# Minibinder edits at the surface of a bacterial AMMECR1 domain-containing protein

## The starting design

The starting design was a 65-residue minibinder that laid its strands and a loop against a bacterial AMMECR1 domain-containing protein.

Target sequence: MTLDQKERKRLLTLARASMESSVTQKPLPDFGKLPDKFQEECGAFVSLHKNGELRGCIGYILPVKPLSETILEMAKAAALHDNRFYPVVQNELAQIDIEISVLTPPVEIPSYHEFQVGQHGIFIKLRGRQAVFLPQVAVEQKWDKETTLQHLCAKAGLPENAWQDPNMEFSVFEAIVFGEKE

Starting binder sequence: REYVVYYLEDEDGNRYRVYLAFQSDDPDDGIRFELVNDDTGEFEILTPEELEELLRRSPRYRRRR

In silico complex, binder last:
């Protein structure tokens, strides 16, 4: 899916409306007609930052719901249901910056060799354990590929070398990232 | 193609769908579950432990891959 600047701004408007409506316990406004492409199923994350610090971030990796519905739900979830933080309150709303990540559908790859740090988010699955890193994580941590895979296994509760297990499933995806502060 | 992890029903007959969700940058696994009421669309976000507890206490539920 491609998104132009008007479409990106429209999605940010949806996310802000959802966050503010949820925090103030008011009904969502009427958005009118939304672009037809927002009915396409996409994974997405809504990230909230307050004064440059993470305030909440919830999303789907898999394309489980239409993009517009995902943005509305994940904005509410990030504001109210991220258990690392107390729920967002009304007097914080003006200090919060919203960022959206729209994901390409995850694609299974034959091995970790196809994973490219800096380009890909990565999702692993082995023996019922799962973990994910968004594309920016390894870059922000300054990890190389092997270090990234070790941390990802540990995040899944697997041995650090489990990325070498021939039964591990690897999937990669990319993200289009845009926010209110541009 | 539906990505519902579970279909659940509570003791009052309310029906729910559970989707896989994630908290980004969580020092734990970050895996979460979105429990959605089929009729109202209202939802909550559960940890894996909270979901297990719900499944143990529910008198009725239906599970699907």
């Amino acid at each position: 899916m491609t998104l132009d600047q008007k479409e990106r701004k429209r999605l940010l408007t949806l996310a802000r409306a959802s966050m503010e409506s949820s925090v103030t316990q008011k009904p969502l406004p009427d958005f009118g007609k939304l672009p037809d492409k927002f009915q396409e199923e996409c994974g997405a994350f809504v990230s909230l930052h307050k004064n440059g610090e993470l305030r909440g971030c919830i999303g789907y990796i898999l394309p489980v719901k239409p993009l517009s519905e995902t943005i509305l739900e994940m904005a509410k979830a990030a504001a109210l249901h991220d258990n690392r933080f107390y729920p967002v309150v009304q007097n914080e709303l003006a200090q919060i910056d919203i960022e959206i990540s729209v994901l390409t559908p995850p694609v299974e790859i034959p091995s970790y060799h196809e994973f490219q740090v800096g380009q890909h988010g990565i999702f692993i699955k082995l023996r019922g354990r799962q973990a994910v890193f968004l594309p920016q994580v390894a870059v922000e941590q300054k990890w190389d590929k092997e270090t990234t895979l070790q941390h990802l296994c540990a995040k899944a509760g697997l041995p650090e070398n489990a990325w070498q297990d021939p039964n591990m499933e690897f999937s990669v995806f990319e993200a289009i990232v845009f926010g209110e502060k541009e | 193609r539906e990505y519902v992890v579970y279909y659940l029903e509570d003791e009052d007959g309310n029906r729910y769908r559970v989707y896989l969700a994630f908290q980004s940058d969580d020092p734990d696994d970050g895996i979460r579950f979105e429990l959605v009421n089929d009729d109202t669309g209202e939802f909550e976000i559960l940890t894996p432990e909270e979901l297990e507890e719900l499944l143990r206490r529910s008198p009725r539920y239906r599970r699907r891959r």

All structures and binding effects described here were computed, and none was measured.

The binder's second strand and the loop after it ran along the target's Cys57–Tyr60 strand, with backbone hydrogen bonds from Phe22 to target Gly59 and from Ser24 to target Cys57. On one flank, binder Tyr3 and Tyr19 covered the target's Leu62–Lys65 loop. Binder Phe43 and Ile45 rested on the helix carrying target Glu73 to His81, while Gln23 and Arg32 reached target Asn83. Each mutant was made from, and compared with, the best design up to that point, called the template.

## The flanking loops and the helix face

Tyrosine in place of Arg32 made the modelled interaction much weaker. Arg32, on the binder's third strand, had hydrogen-bonded to target Asn83, and the mutant could not be placed with confidence. A rigid ring may be a poor substitute for a long, flexible donor beside this polar loop.

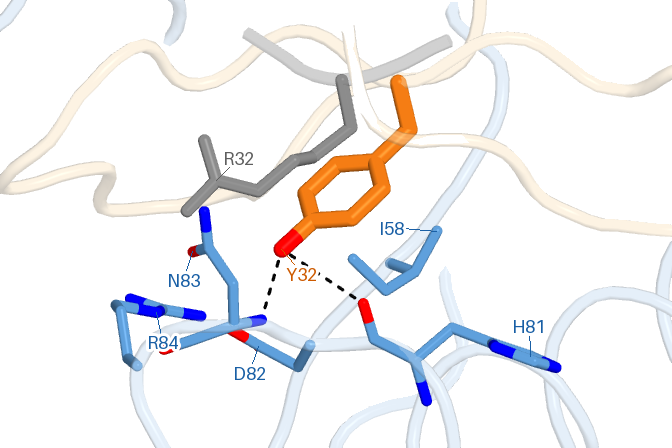
Tyrosine in place of binder Arg32 near target His81, Asp82, Asn83 and Arg84, with the old side chain gray, the new one orange and target residues blue. In every panel, a dashed line is a polar contact in that particular model; the text follows the consensus of the predictions, so the two can differ.

With phenylalanine in place of Tyr3, the predicted interaction weakened. Both rings lay against target Leu62, Pro63 and Val64, so the contacts did not explain why losing the hydroxyl mattered.

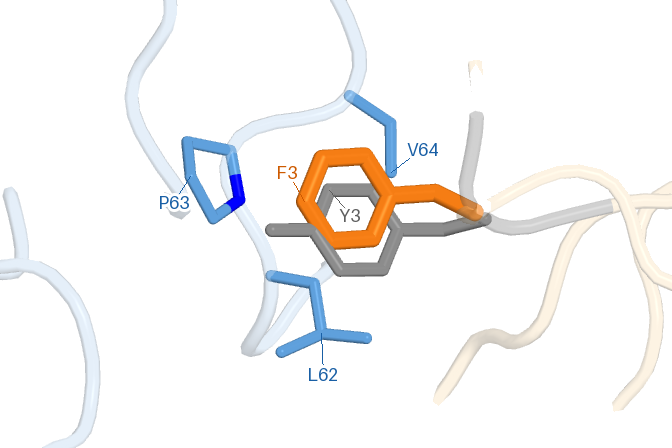
Phenylalanine in place of binder Tyr3, beside target Leu62, Pro63 and Val64.

Alanine in place of Phe43 weakened the modelled interaction sharply. This fourth-strand ring had covered target Glu73, Lys76 and Ala77, and no reliable binding geometry emerged without it. A methyl group was probably too small to cover that helix surface.

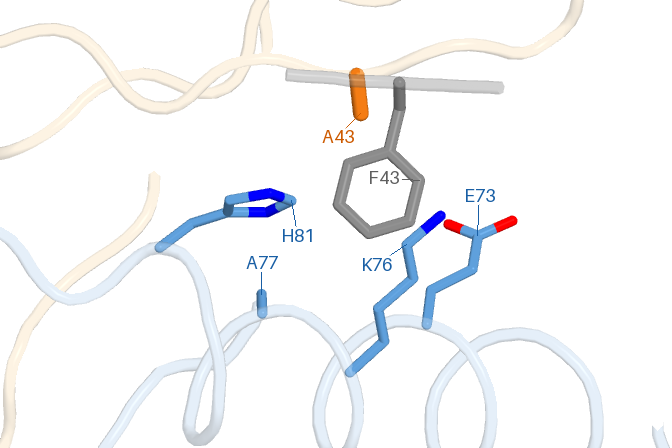
Alanine in place of binder Phe43, with target Glu73, Lys76, Ala77 and His81.

Alanine in place of Gln23 strengthened the modelled interaction, and this mutant became the template. The second-strand glutamine had contacted target Ile58 and Asp82 and hydrogen-bonded to the side chain and backbone of Asn83. Alanine only grazed target Cys57, Ile58 and Arg84, while binder Arg32 now lay near the like-charged Arg84. The contacts offered no obvious gain, although a smaller residue may have eased crowding.

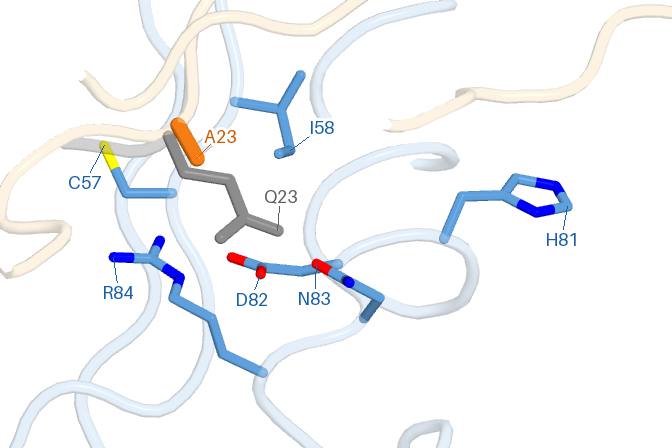
Alanine in place of binder Gln23, among target Cys57, Ile58, Asp82, Asn83 and Arg84.

Alanine in place of Ser58 left the predicted interaction essentially unchanged and was not kept. Neither residue at this binder loop position made lasting contact with the target.

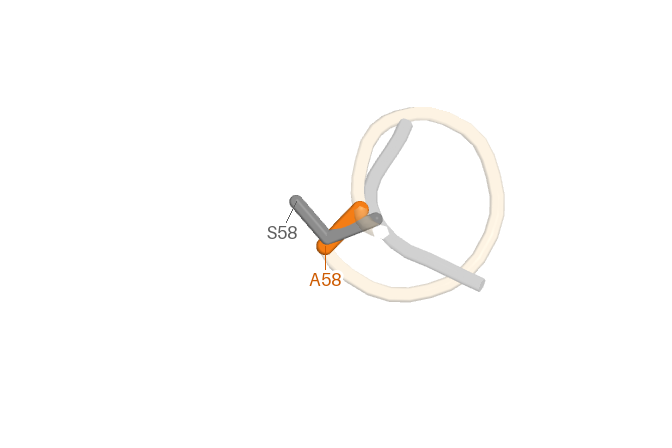
Alanine in place of binder Ser58, with no target residue near enough to be drawn.

For threonine in place of Ile45, the modelled interaction was far weaker. Isoleucine, on the fourth strand, had sat against target Ala77 and His81, whereas the mutant's placement was uncertain. Threonine is also branched but is smaller and polar, suggesting that this spot needed nonpolar bulk.

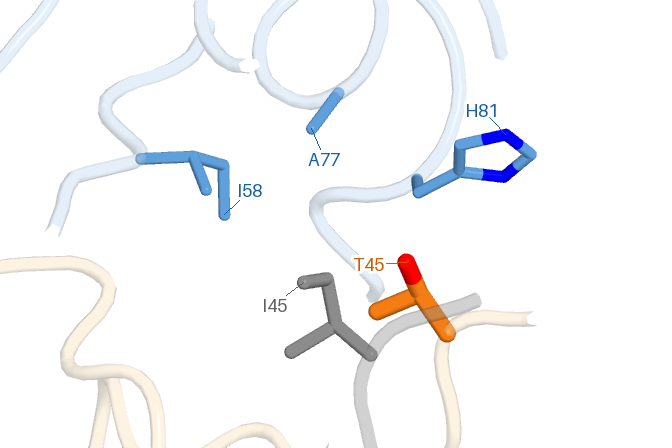
Threonine in place of binder Ile45, facing target Ile58, Ala77 and His81.

Aspartate in place of Glu34 made little difference to the predicted interaction, and the template stood. The shorter third-strand acid still hydrogen-bonded to and lay against target Tyr60, and remained near the like-charged Glu73, but lost the salt bridge to Lys65. Either that bridge contributed little, or a new contact between binder Tyr19 and target Tyr60 compensated.

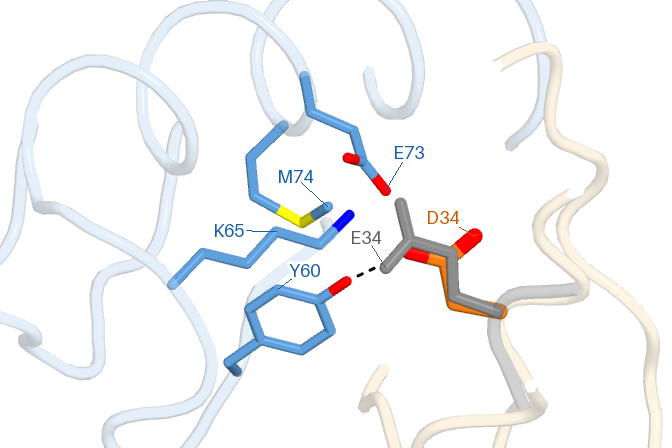
Aspartate in place of binder Glu34, near target Tyr60, Lys65 and Glu73.

## The central strand and its adjoining loop

With glutamine in place of Ser24, the modelled interaction held about steady, so serine stayed. Glutamine preserved the contacts with target Phe45 and Cys57 and additionally reached Leu134. The hydrogen bonds to target Cys57 and Arg84 came from the binder's backbone, which may explain the tolerance.

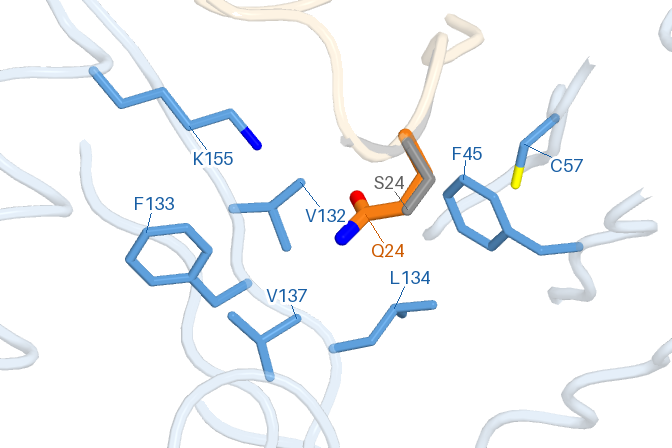
Glutamine in place of binder Ser24, with target Phe45, Cys57 and Leu134.

Glycine in place of Asp26 gave a stronger modelled interaction and was carried forward. Aspartate had leaned on target Arg84, whereas glycine only skimmed Leu54 and Arg84. The neighbouring binder Asp25 gained a hydrogen bond to target Ser47 and contacts with Leu54 and Cys57, although Ser24 no longer nestled against Cys57. Glycine's backbone freedom plausibly let the loop settle into a better fit.

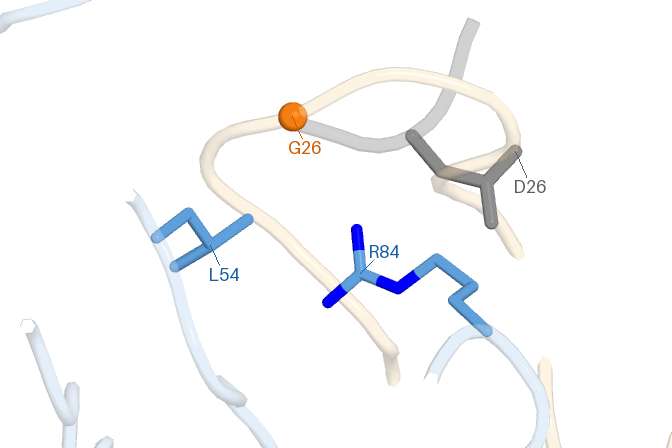
Glycine in place of binder Asp26 near target Leu54 and Arg84, with the old binder overlaid on the new pose.

Leucine in place of Gly30 weakened the predicted interaction. At this third-strand position, glycine had brushed target Lys155, and leucine merely brushed Arg84 instead. Binder Asp25 lost its contacts with target Ser47, Leu54 and Cys57, suggesting that the added side chain disturbed the preceding loop.

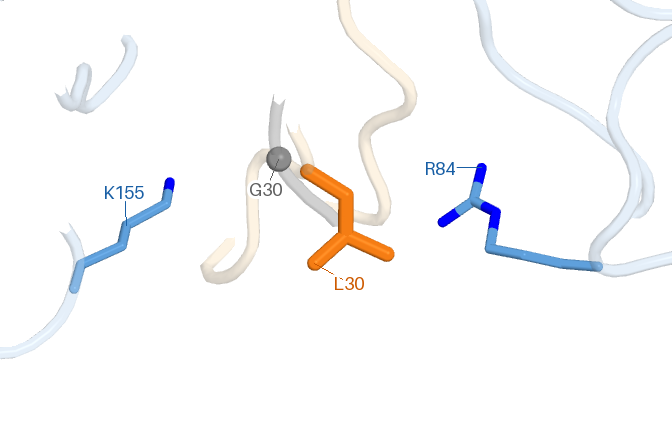
Leucine in place of binder Gly30, with target Arg84 and Lys155.

The modelled interaction became much weaker with glutamine in place of Tyr19. The second-strand ring had lain against target Val64 and Lys65, but glutamine made only glancing contact with Tyr60 and Lys65. Binder Tyr3 also lost target Pro63, and binder Arg17 came near the like-charged Lys65. The aromatic ring thus appeared to support this whole flank.

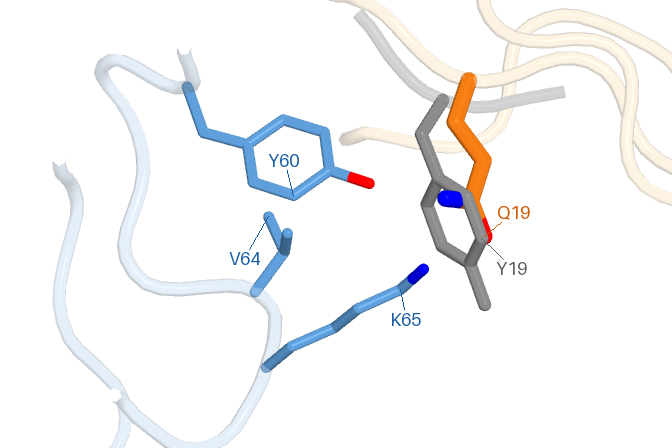
Glutamine in place of binder Tyr19, beside target Tyr60, Val64 and Lys65.

Tyrosine in place of Phe22 had no clear effect on the predicted interaction and was not adopted. Either ring fitted against target Phe45, Ile61 and Val132, with the backbone bond to Gly59 intact. This hydrophobic site seemed to accommodate a hydroxyl without rewarding it.

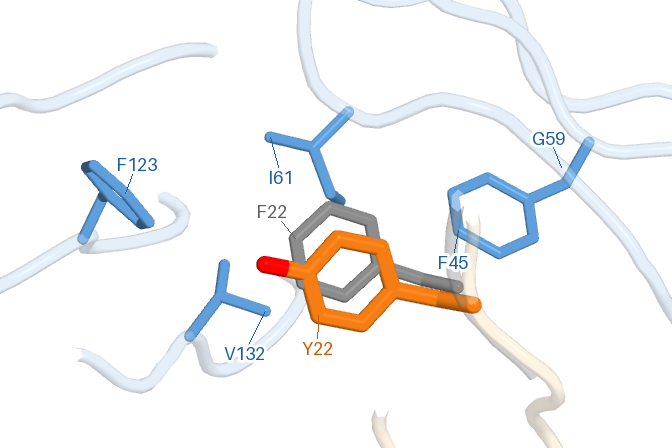
Tyrosine in place of binder Phe22, among target Phe45, Gly59, Ile61, Phe123 and Val132.

A mutant with asparagine in place of Ser24, glutamate in place of Asp29 and glutamine in place of Arg32 had a far weaker modelled interaction. In the template, Ser24 had bonded through its backbone to target Cys57 and Arg84, Asp29 had formed a salt bridge with Lys155, and Arg32 had hydrogen-bonded to Asn83. The mutant yielded no dependable arrangement. The earlier result at Arg32 made that edit a suspect, but the three could not be separated.

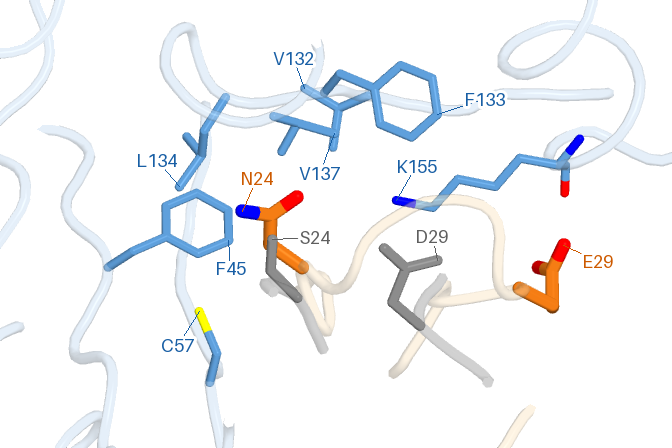
Asparagine in place of binder Ser24 and glutamate in place of Asp29, with target Phe45, Cys57, Leu134 and Lys155.

Alanine in place of Gly30 made the predicted interaction weaker. Glycine's light touch on target Lys155 disappeared, and binder Asp25 lost target Ser47 and Cys57, while also leaving the like-charged Glu99. New contacts from binder Ser24 to target Cys57 and from Pro27 to Gln141 did not make up the difference. Since both alanine and leucine were unfavourable, this position probably needed a backbone shape best suited to glycine.

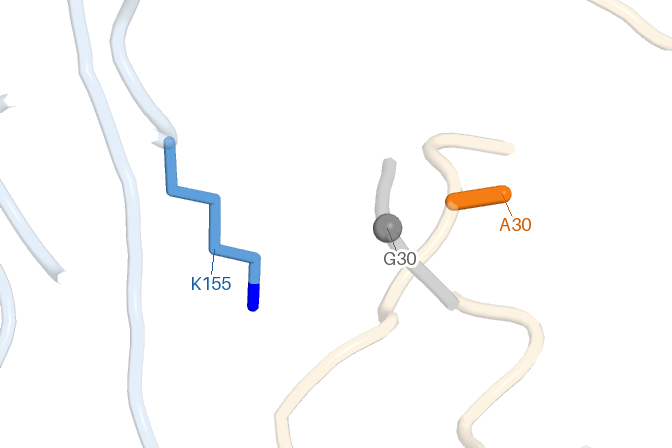
Alanine in place of binder Gly30, near target Lys155.

Together, alanine in place of Asp12, proline in place of Asp28 and glycine in place of Asp29 weakened the modelled interaction. Position 12 had no sustained target contact in either form. Asp28 had rested on target Arg84 and Asp29 had paired with Lys155; their replacements only grazed Arg84, though binder Asp25 gained a backbone hydrogen bond to it. Removing acids beside two basic residues was a plausible cause, as was altered loop shape, but no edit was isolated.

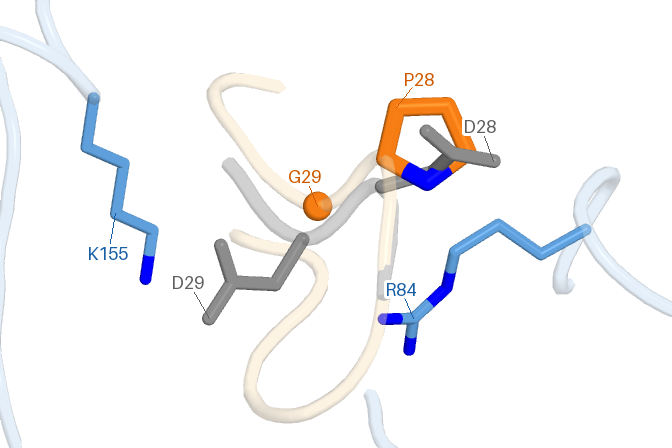
Proline in place of binder Asp28 and glycine in place of Asp29, with target Arg84 and Lys155.

## The helix face and the polar rim

Tyrosine in place of Phe43 led to a weaker predicted interaction. Phenylalanine in this template had spanned target Glu73, Lys76, Ala77 and His81. Tyrosine hydrogen-bonded to the Glu73 backbone and stayed against Glu73 and Lys76, but lost Ala77 and His81. As with alanine, reduced coverage of the helix was the likely cost.

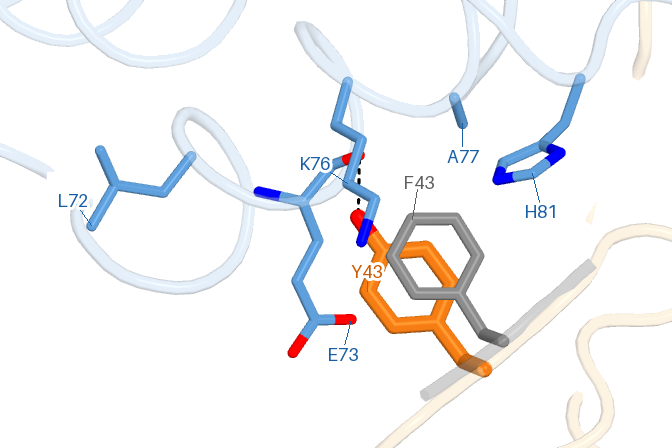
Tyrosine in place of binder Phe43, against target Glu73, Lys76, Ala77 and His81.

The modelled interaction was about the same with glutamate in place of Asp25, and aspartate was retained. Aspartate had hydrogen-bonded to target Ser47 and Gln136 and touched Leu54 and Cys57, near the like-charged Glu99. Glutamate kept Leu54 and bonded instead to His49 and, through its backbone, to Arg84. The two sets of partners appeared roughly interchangeable.

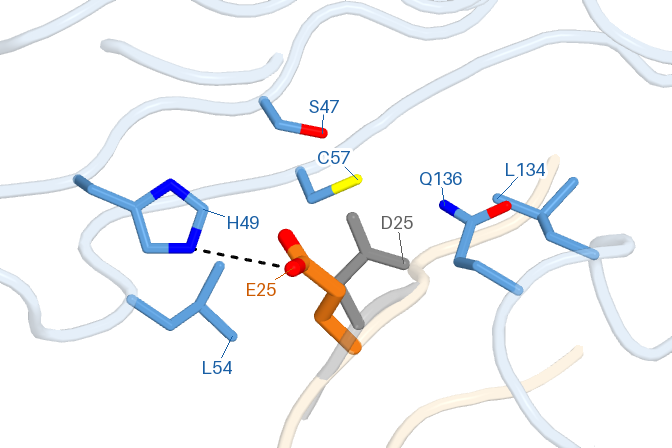
Glutamate in place of binder Asp25, among target Ser47, His49, Leu54, Cys57 and Gln136.

Combining aspartate in place of Glu2, glutamate in place of Ile31 and glutamate in place of Val36 strengthened the modelled interaction, and all three edits were kept. Position 2 stayed out of steady contact. On the third strand, Glu31 preserved isoleucine's contact with target Gln130 and added a hydrogen bond to it. Val36 had scarcely reached target Lys65, whereas Glu36 formed a salt bridge with it, despite the nearby acidic Glu69 and Glu73. Either polar pairing could have helped, but neither was tested alone.

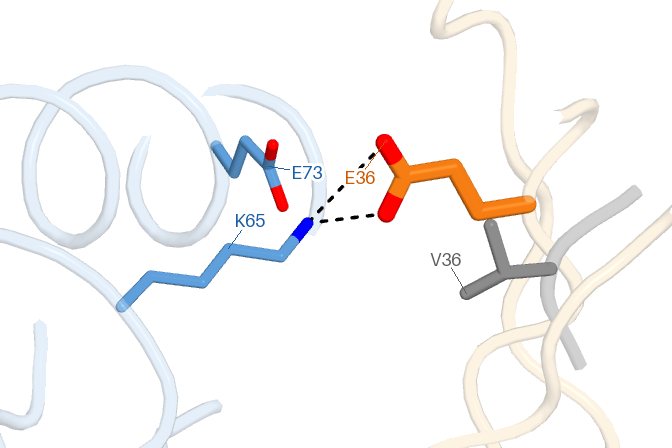
Glutamate in place of binder Val36, near target Lys65 and Glu73.

## The resulting design and the target's preferences

That mutant was the best design overall. It carried Asp2, Ala23, Gly26, Glu31 and Glu36, and its interface was confidently predicted, with a far stronger modelled interaction than the starting design had.

Final binder sequence: RDYVVYYLEDEDGNRYRVYLAFASDGPDDGERFELENDDTGEFEILTPEELEELLRRSPRYRRRR

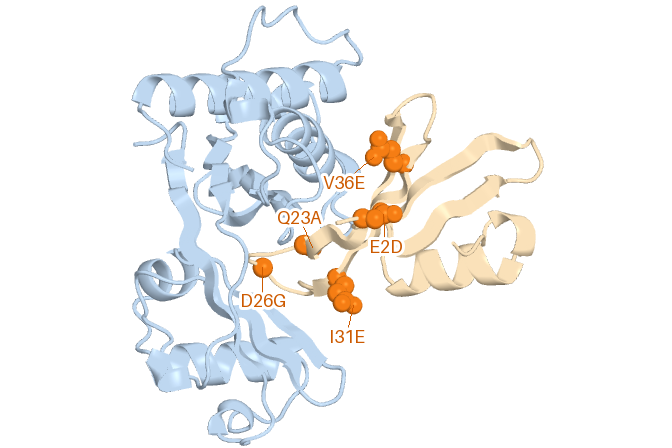
The whole final complex, with the target pale blue, the binder pale orange and the side chains that differ from the start as orange spheres.

The predictions favoured a binder that paired its backbone with target Cys57 and Gly59 and set an aromatic ring, phenylalanine or tyrosine, at position 22 against target Phe45, Ile61 and Val132. On the flanks, they favoured binder Tyr3 and Tyr19 over the target's Leu62–Lys65 loop, and nonpolar Phe43 and Ile45 on the helix around target Ala77 and His81. Arg32 was best left facing target Asn83.

Around the binder's central loop, the predictions preferred a small residue at 23 and glycine at 26 and 30, while positions 24 and 25 tolerated a longer polar side chain. Acids facing target Arg84 and Lys155 (binder 28 and 29), Gln130 (31) and Lys65 (36) were also favoured, though only on the evidence of combined edits. The changes to avoid, according to the models, were smaller or more polar residues on the helix face, replacement of either flanking tyrosine, tyrosine at 32 and a side chain at 30.